Q: The target is a bacterial tail assembly chaperone, with this sequence: MSDNHLTADELLAGAQARYAVTIPAEIVQPGQATATARELVVQLQPITIGTFQLIMRAAKQDSSLIPLLLIKEALVEPSLSLEQVKRMHLGMVDFLIAHIREISGMTEKKSH

The starting minibinder is: SDDEEKEELIEFMKDTLEILEILAKEIGGGEDAVESLKKEFEKITSKDPIDFDELLELLPPIINLLFDLIIEMFR

In silico complex, binder last:
């Protein structure tokens, strides 16, 4: 039985939810970097249904834009342009997409 | 407002299913799952009136499949 009730502060935090995500050093600098690689902390926000709809419409002609637009919309700090997101390593894109999925509630899968 | 929400949900799900079909073809995987969701969507939306509760139950599997396919793009 869940006894937790949302307060006004919790609702406002949810509307402005920011999730600190630590990117492991091997993702930041792929290719077996060791002692010189450092972790990076970014701030993500969940993707809403309305934002999802806009992304799907914008990417209708090029579905490869979907993961890039998801990152652009979810990544609050640092805030990047689409052109900057396009320069990310593929491992970074994959890592961020997985975390965007998690914070948007898509991986809950009725685990209760 | 229920009619507006229902129409918005149907449009979003239709747009997303179209993209899922494109992604599955591009990846060469997941086409069976996309087809199953499309058939269920068509079954639900062919009813008059459309059952909003059935539409809502179909939404999470559609979004989850979208993420599955997006992630598969990078393998």
């Amino acid at each position: 039985m869940s006894d937790n009730h949302l307060t006004a502060d919790e609702l406002l935090a949810g509307a402005q939810a920011r999730y600190a995500v630590t990117i492991p050093a091997e993702i930041v600098q792929p290719g077996q970097a060791t002692a010189t690689a450092r972790e990076l902390v970014v701030q993500l926000q969940p993707i809403t249904i309305g934002t999802f709809q806009l992304i799907m419409r914008a990417a209708k002609q090029d579905s490869s834009l979907i993961p890039l637009l998801l990152i652009k919309e979810a990544l609050v700090e640092p805030s990047l342009s689409l052109e900057q997101v396009k320069r990310m390593h593929l491992g970074m894109v994959d890592f961020l997409i997985a975390h965007i999925r998690e914070i948007s509630g898509m991986t809950e899968k009725k685990s209760h | 407002s229920d009619d507006e929400e229902k129409e918005e949900l149907i449009e979003f799900m239709k747009d997303t299913l179209e993209i899922l079909e494109i992604l599955a073809k591009e990846i060469g995987g997941g086409e069976d799952a996309v087809e199953s969701l499309k058939k269920e969507f068509e079954k639900i939306t062919s009813k008059d009136p459309i059952d909003f509760d059935e539409l809502l139950e179909l939404l999470p599997p559609i979004i989850n499949l979208l993420f599955d396919l997006i992630i598969e793009m990078f393998r």

A: Every structure and outcome here is a computer prediction of the interface, not a measurement.

Q: What does E26R/L66K/M73L do to the binder? E26 grazes target S63, L66 rests on target F52 and M56, and M73 on target P67.

A: It is predicted to bind far more weakly, with no reliable placement, so the start remains the current lead. A likely culprit is K66, which brings charge to a hydrophobic patch.

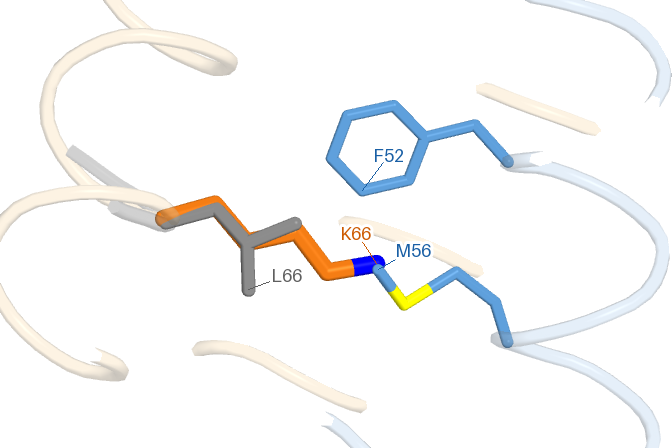
L66K, overlaid on the earlier design's pose, by target F52 and M56, with the old side chain gray, the new orange and the target blue. In every panel, a dashed line is a polar contact in that particular model; the text goes by what most predictions agree on, which may be fewer bonds.

Q: And I22M/L66E/F67Q? I22 has no lasting contact, L66 meets target F52 and M56, and F67 lies against target F52, L70, I97, R101 and M106.

A: Predicted binding is again far weaker, with no convincing pose. Putting polar groups at both 66 and 67 probably spoils the hydrophobic center of the interface.

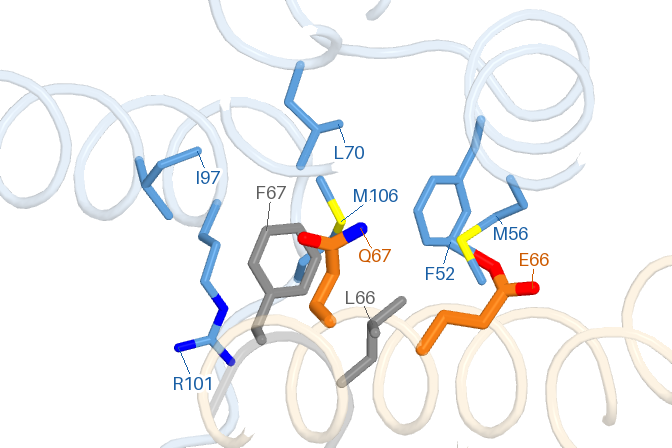
F67Q and L66E with target F52, M56, L70, I97, R101 and M106.

Q: What about L66V alone, beside the same target F52 and M56?

A: This design is predicted to bind more tightly and becomes the current lead. Valine keeps both partners, so the contacts don't explain the gain; perhaps a smaller hydrophobic group fits more easily.

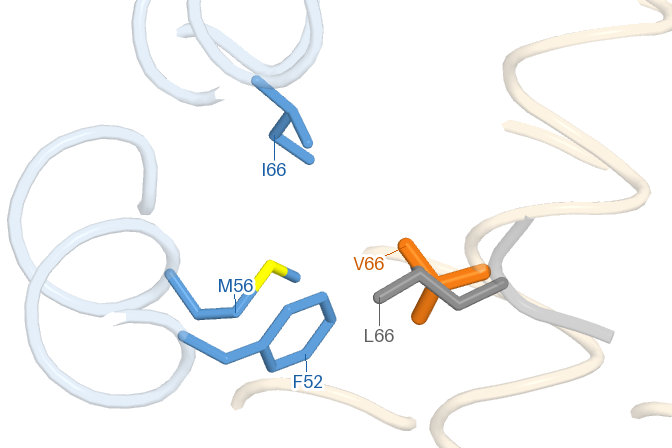
L66V with target F52, M56 and I66.

Q: How does E18I/I19V/P60M/N64Q fare? E18 has no stable partner, I19 touches target M56 and K60, P60 brushes target M106, and N64 touches M106 and hydrogen-bonds to target R101 through backbone.

A: Tighter binding is predicted, and all four swaps carry forward. I18 reaches target K60, V19 adds target A59, M60 settles on M106, and Q64 adds a hydrogen bond to the backbone of target T107. Replacing proline may also steady helix 3, but no swap can be credited separately.

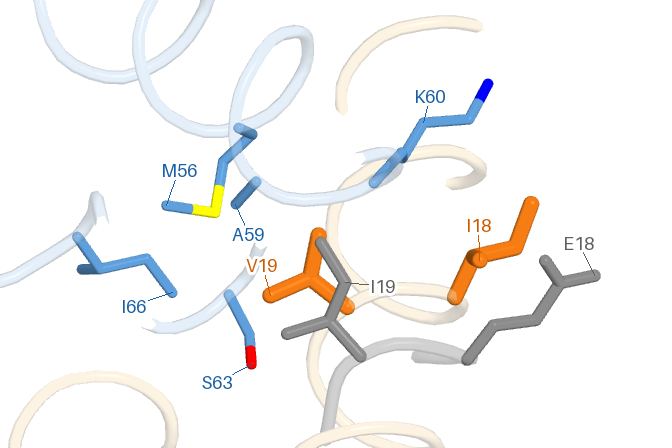
I19V and E18I with target M56, A59, K60, S63 and I66.

Q: What happens with D15N/E26I/I71V/F74Y? D15 forms a salt bridge with target K60, E26 hydrogen-bonds to target S63, I71 touches target I97, and F74 covers target P67, V93 and D94.

A: It is predicted to bind far more weakly. N15 trades the salt bridge for a hydrogen bond to the backbone of target M56, I26 cannot hydrogen-bond to S63, and V71 leaves I97. Y74 adds target L90, but the losses apparently outweigh that.

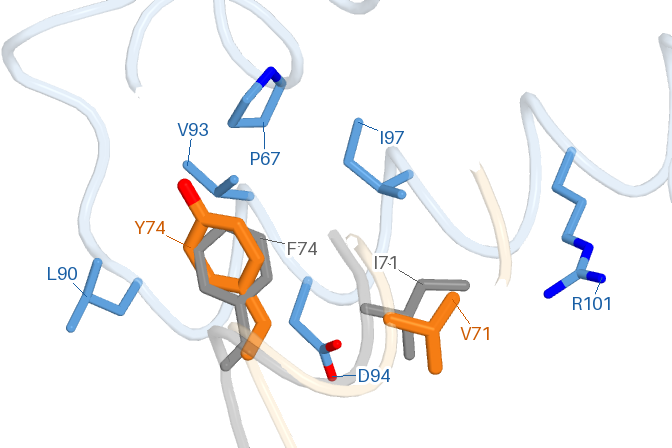
F74Y and I71V with target P67, L90, V93, D94, I97 and R101.

Q: And F12Y/L23K/D68H? F12 sits on target F52 and Q53, L23 on target I66, and D68 pairs with target R101.

A: The prediction is far weaker binding, without a dependable pose. Plausibly, lysine suits the nonpolar I66 poorly and histidine cannot replace the charge pairing with R101.

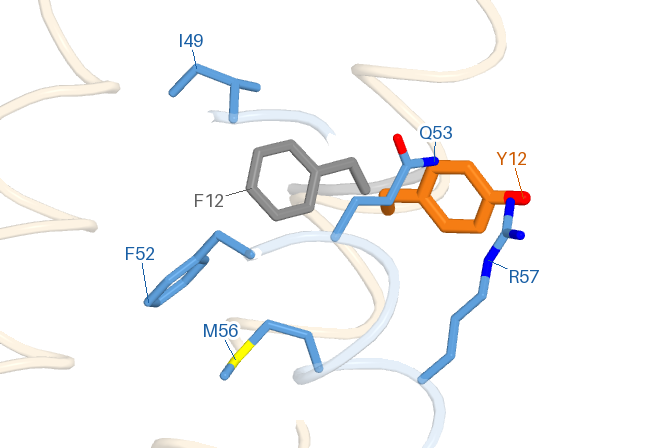
F12Y, overlaid on the earlier design's pose, with target I49, F52, Q53, M56 and R57.

Q: What of F12M/L23M/F67M/D68N? F12, L23 and D68 have those same partners, and F67 contacts target F52, L70, R101 and M106.

A: This design is predicted to bind more weakly. M23 keeps target I66, but M12 and M67 both lose target F52, and N68 holds R101 by only a hydrogen bond. Binder I70 and I71 also leave target I97. Flexible methionines may fill this surface less well than aromatic rings.

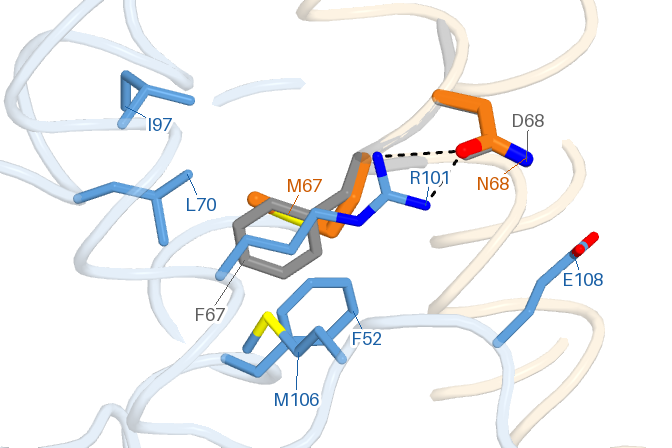
F67M and D68N with target F52, L70, I97, R101 and M106.

Q: How about F12M/Q64L/F67A? The phenylalanines sit as before, while Q64 touches target M106 and hydrogen-bonds to target R101 and T107.

A: Predicted binding is weaker. M12 keeps target F52 and Q53 this time, but L64 loses the hydrogen bonds and A67 reaches only R101. Alanine probably leaves a hollow where the ring was.

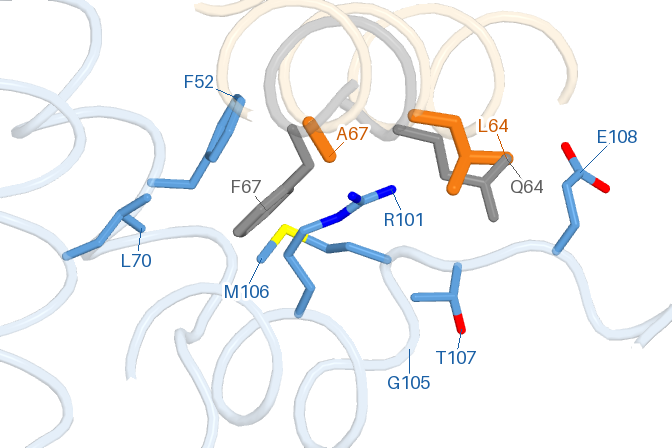
Q64L and F67A with target F52, L70, R101, M106 and T107.

Q: What does I71L do, where the isoleucine touches target I97?

A: It is predicted to bind about as tightly, so the current lead stays. Leucine keeps I97 and adds target A98, an extra contact that seems to matter little.

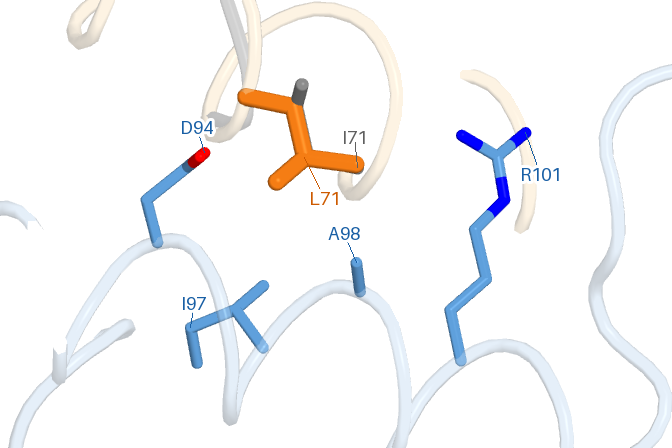
I71L with target D94, I97, A98 and R101.

Q: And E26K/I62M/I70V? E26 hydrogen-bonds to target S63, I62 has no regular target partner, and I70 lies on target I66 and I97.

A: This design is predicted to bind more tightly and becomes the current lead. K26 keeps the hydrogen bond, M62 stays off the target, and V70 exchanges I97 for target P67. The smaller valine may nestle better, though its effect is not isolated.

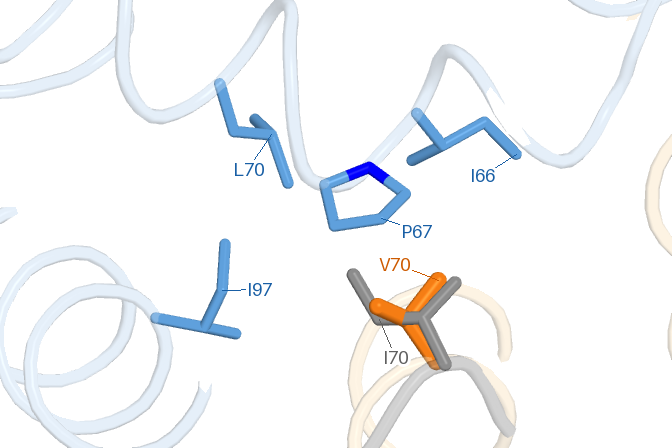
I70V with target I66, P67, L70 and I97.

Q: What comes of F12L/V19A/K47P/E57S? F12 touches target I49, F52 and Q53, and V19 target M56, A59 and K60. K47 and E57 make no sustained contact.

A: Weaker binding is predicted. L12 gives up I49 for M56, A19 only skims the target, and P47 and S57 remain uninvolved. Binder F67 also loses target F52. Shrinking two hydrophobic side chains probably loosens the fit of helix 1.

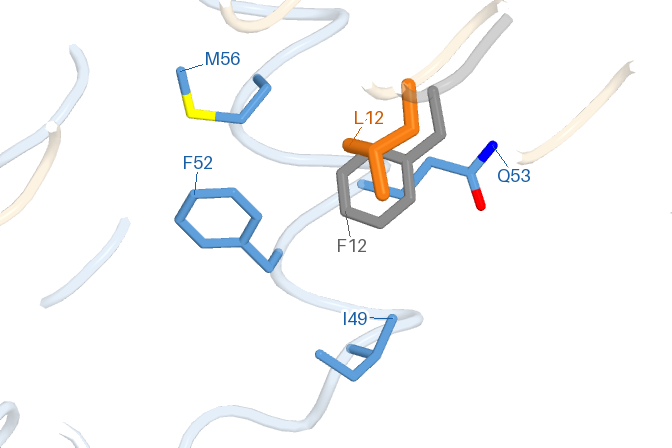
F12L with target I49, F52, Q53 and M56.

Q: What about I71L on this newer lead, where I71 still touches target I97?

A: Predicted binding is essentially unchanged, and the swap is not kept. Leucine again adds target A98, and the site appears to accept either shape.

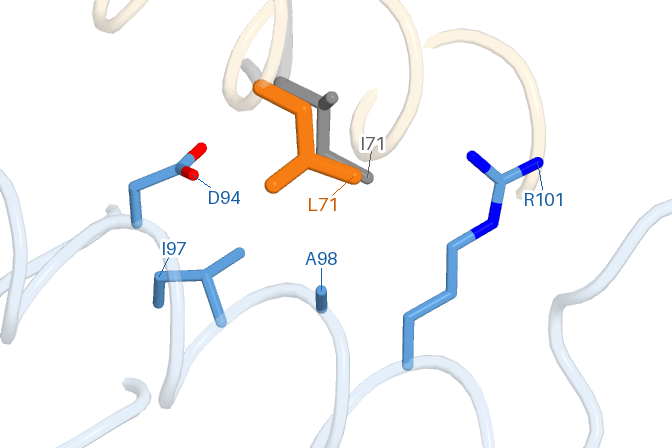
I71L in the newer design, with target D94, I97, A98 and R101.

Q: And I22S/F52I/I71L? I22 grazes target K60 and S63, the binder's own F52 has no steady target contact, and I71 meets target I97.

A: It is predicted to bind more tightly, making it the current lead. S22 hydrogen-bonds to S63 as binder K26 stops doing so, I52 stays off the target, and L71 touches target I97 and A98. Since I71L alone was neutral, the gain likely involves the other swaps, perhaps through serine's fit to the polar S63.

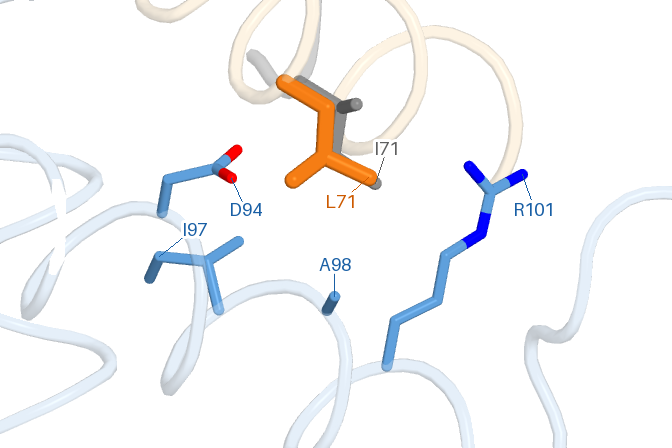
I71L, one of this design's swaps, with target D94, I97, A98 and R101.

Q: How does I18K/S22E/Q64F/L71I fare? I18 touches target K60, S22 hydrogen-bonds to target S63, Q64 engages target R101 and M106, and L71 target I97 and A98.

A: It is predicted to bind more weakly. K18 loses K60, F64 loses the hydrogen bond to R101, and I71 trades A98 for R101. E22 bonds to the S63 backbone but sits near the like-charged target D62. Repulsion there, and possibly between the lysines, may contribute.

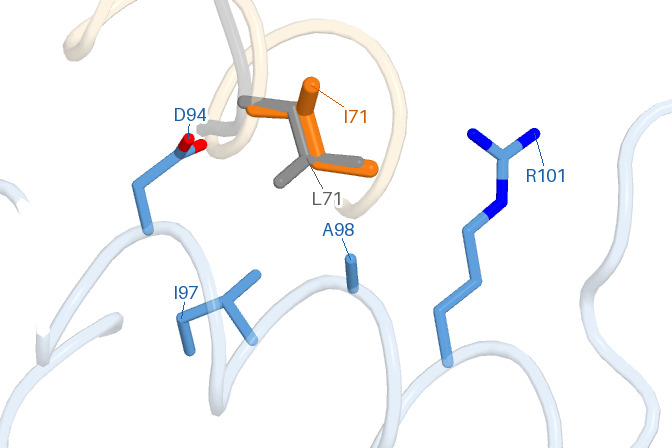
L71I with target D94, I97, A98 and R101.

Q: What about I63V, where the isoleucine lies against target F52 and M106?

A: Predicted binding is about the same, and the current lead stands. Valine keeps both partners, suggesting the extra carbon is dispensable.

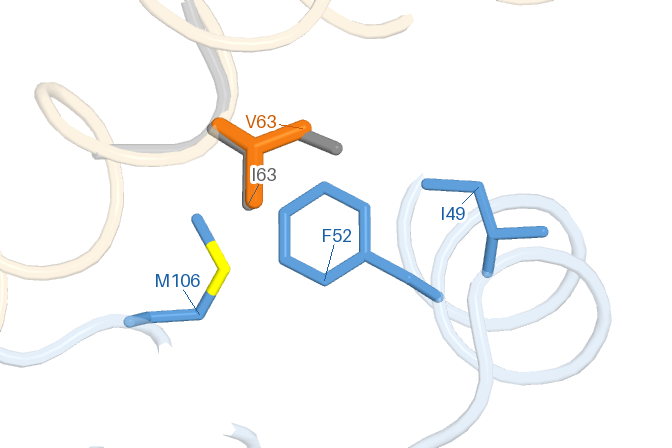
I63V with target I49, F52 and M106.

Q: And K26Y/V66I/R75E? K26 rests on target S63 and S64, V66 on target F52 and M56, and R75 forms a salt bridge with target D94.

A: This design is predicted to bind more weakly. I66 keeps the valine's partners, while Y26 and E75 lose contact. Reversing the charge that paired with D94 is a likely cost, and extra bulk at 66 may add to it.

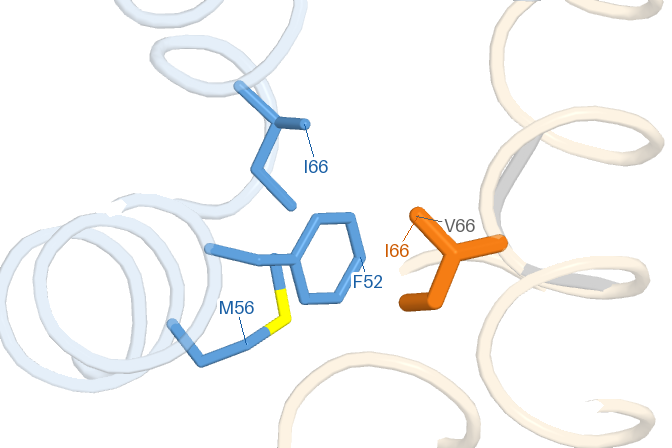
V66I with target F52, M56 and I66.

Q: What does K26R/V66E/L71I do? K26 and V66 sit as just described, and L71 touches target I97 and A98.

A: Far weaker binding is predicted, with no trustworthy pose. Every design with a charge at 66 fares this way, which points to E66, although each carries other swaps too.

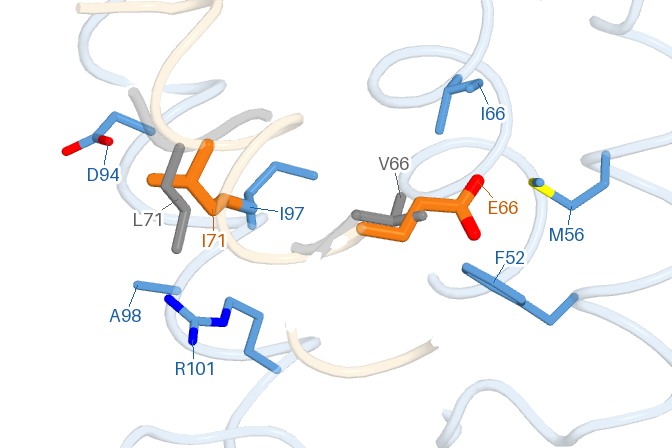
L71I and V66E with target F52, M56, I66, D94, I97, A98 and R101.

Q: Which design is best overall?

A: The lead reached with I22S/F52I/I71L, which has a confidently modelled interface and is predicted to bind far more tightly than the start. It carries E18I/I19V/I22S/E26K/F52I/P60M/I62M/N64Q/L66V/I70V/I71L, giving: SDDEEKEELIEFMKDTLIVLESLAKKIGGGEDAVESLKKEFEKITSKDPIDIDELLELLMPMIQLVFDLVLEMFR

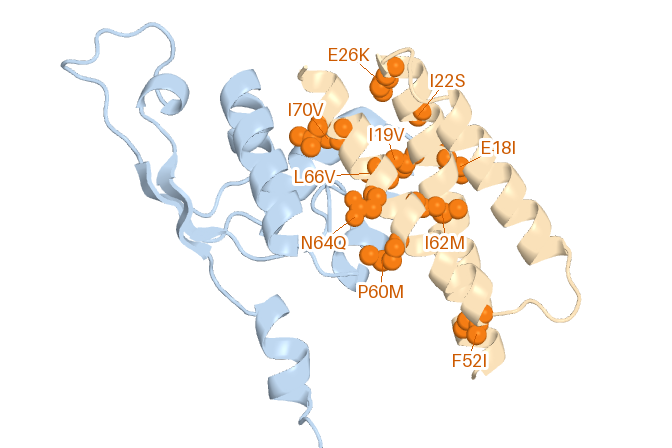
The final complex, with the target pale blue, the binder pale orange and side chains that differ from the start as orange spheres.

Q: What does this target want from a binder?

A: The predictions favor a hydrophobic face across binder helices 1 and 3. That means phenylalanine at 12 and 67 around target F52, valine at 66 against target F52 and M56, and valines at 19 and 70 near target I66. Isoleucine or valine serves at 63, and isoleucine or leucine at 71. M60 rests on target M106, and F74 covers target P67, L90 and V93.

Around that face, they favor complementary polar groups: binder D15 with target K60, S22 with target S63, Q64 and D68 with target R101, and R75 with target D94.

They disfavor charge at 66, smaller or polar residues at 67, alanine at 19, an acid near target D62, and broken salt bridges. Most of these lessons come from combined swaps, so they remain inferences; only L66V shows a predicted gain on its own.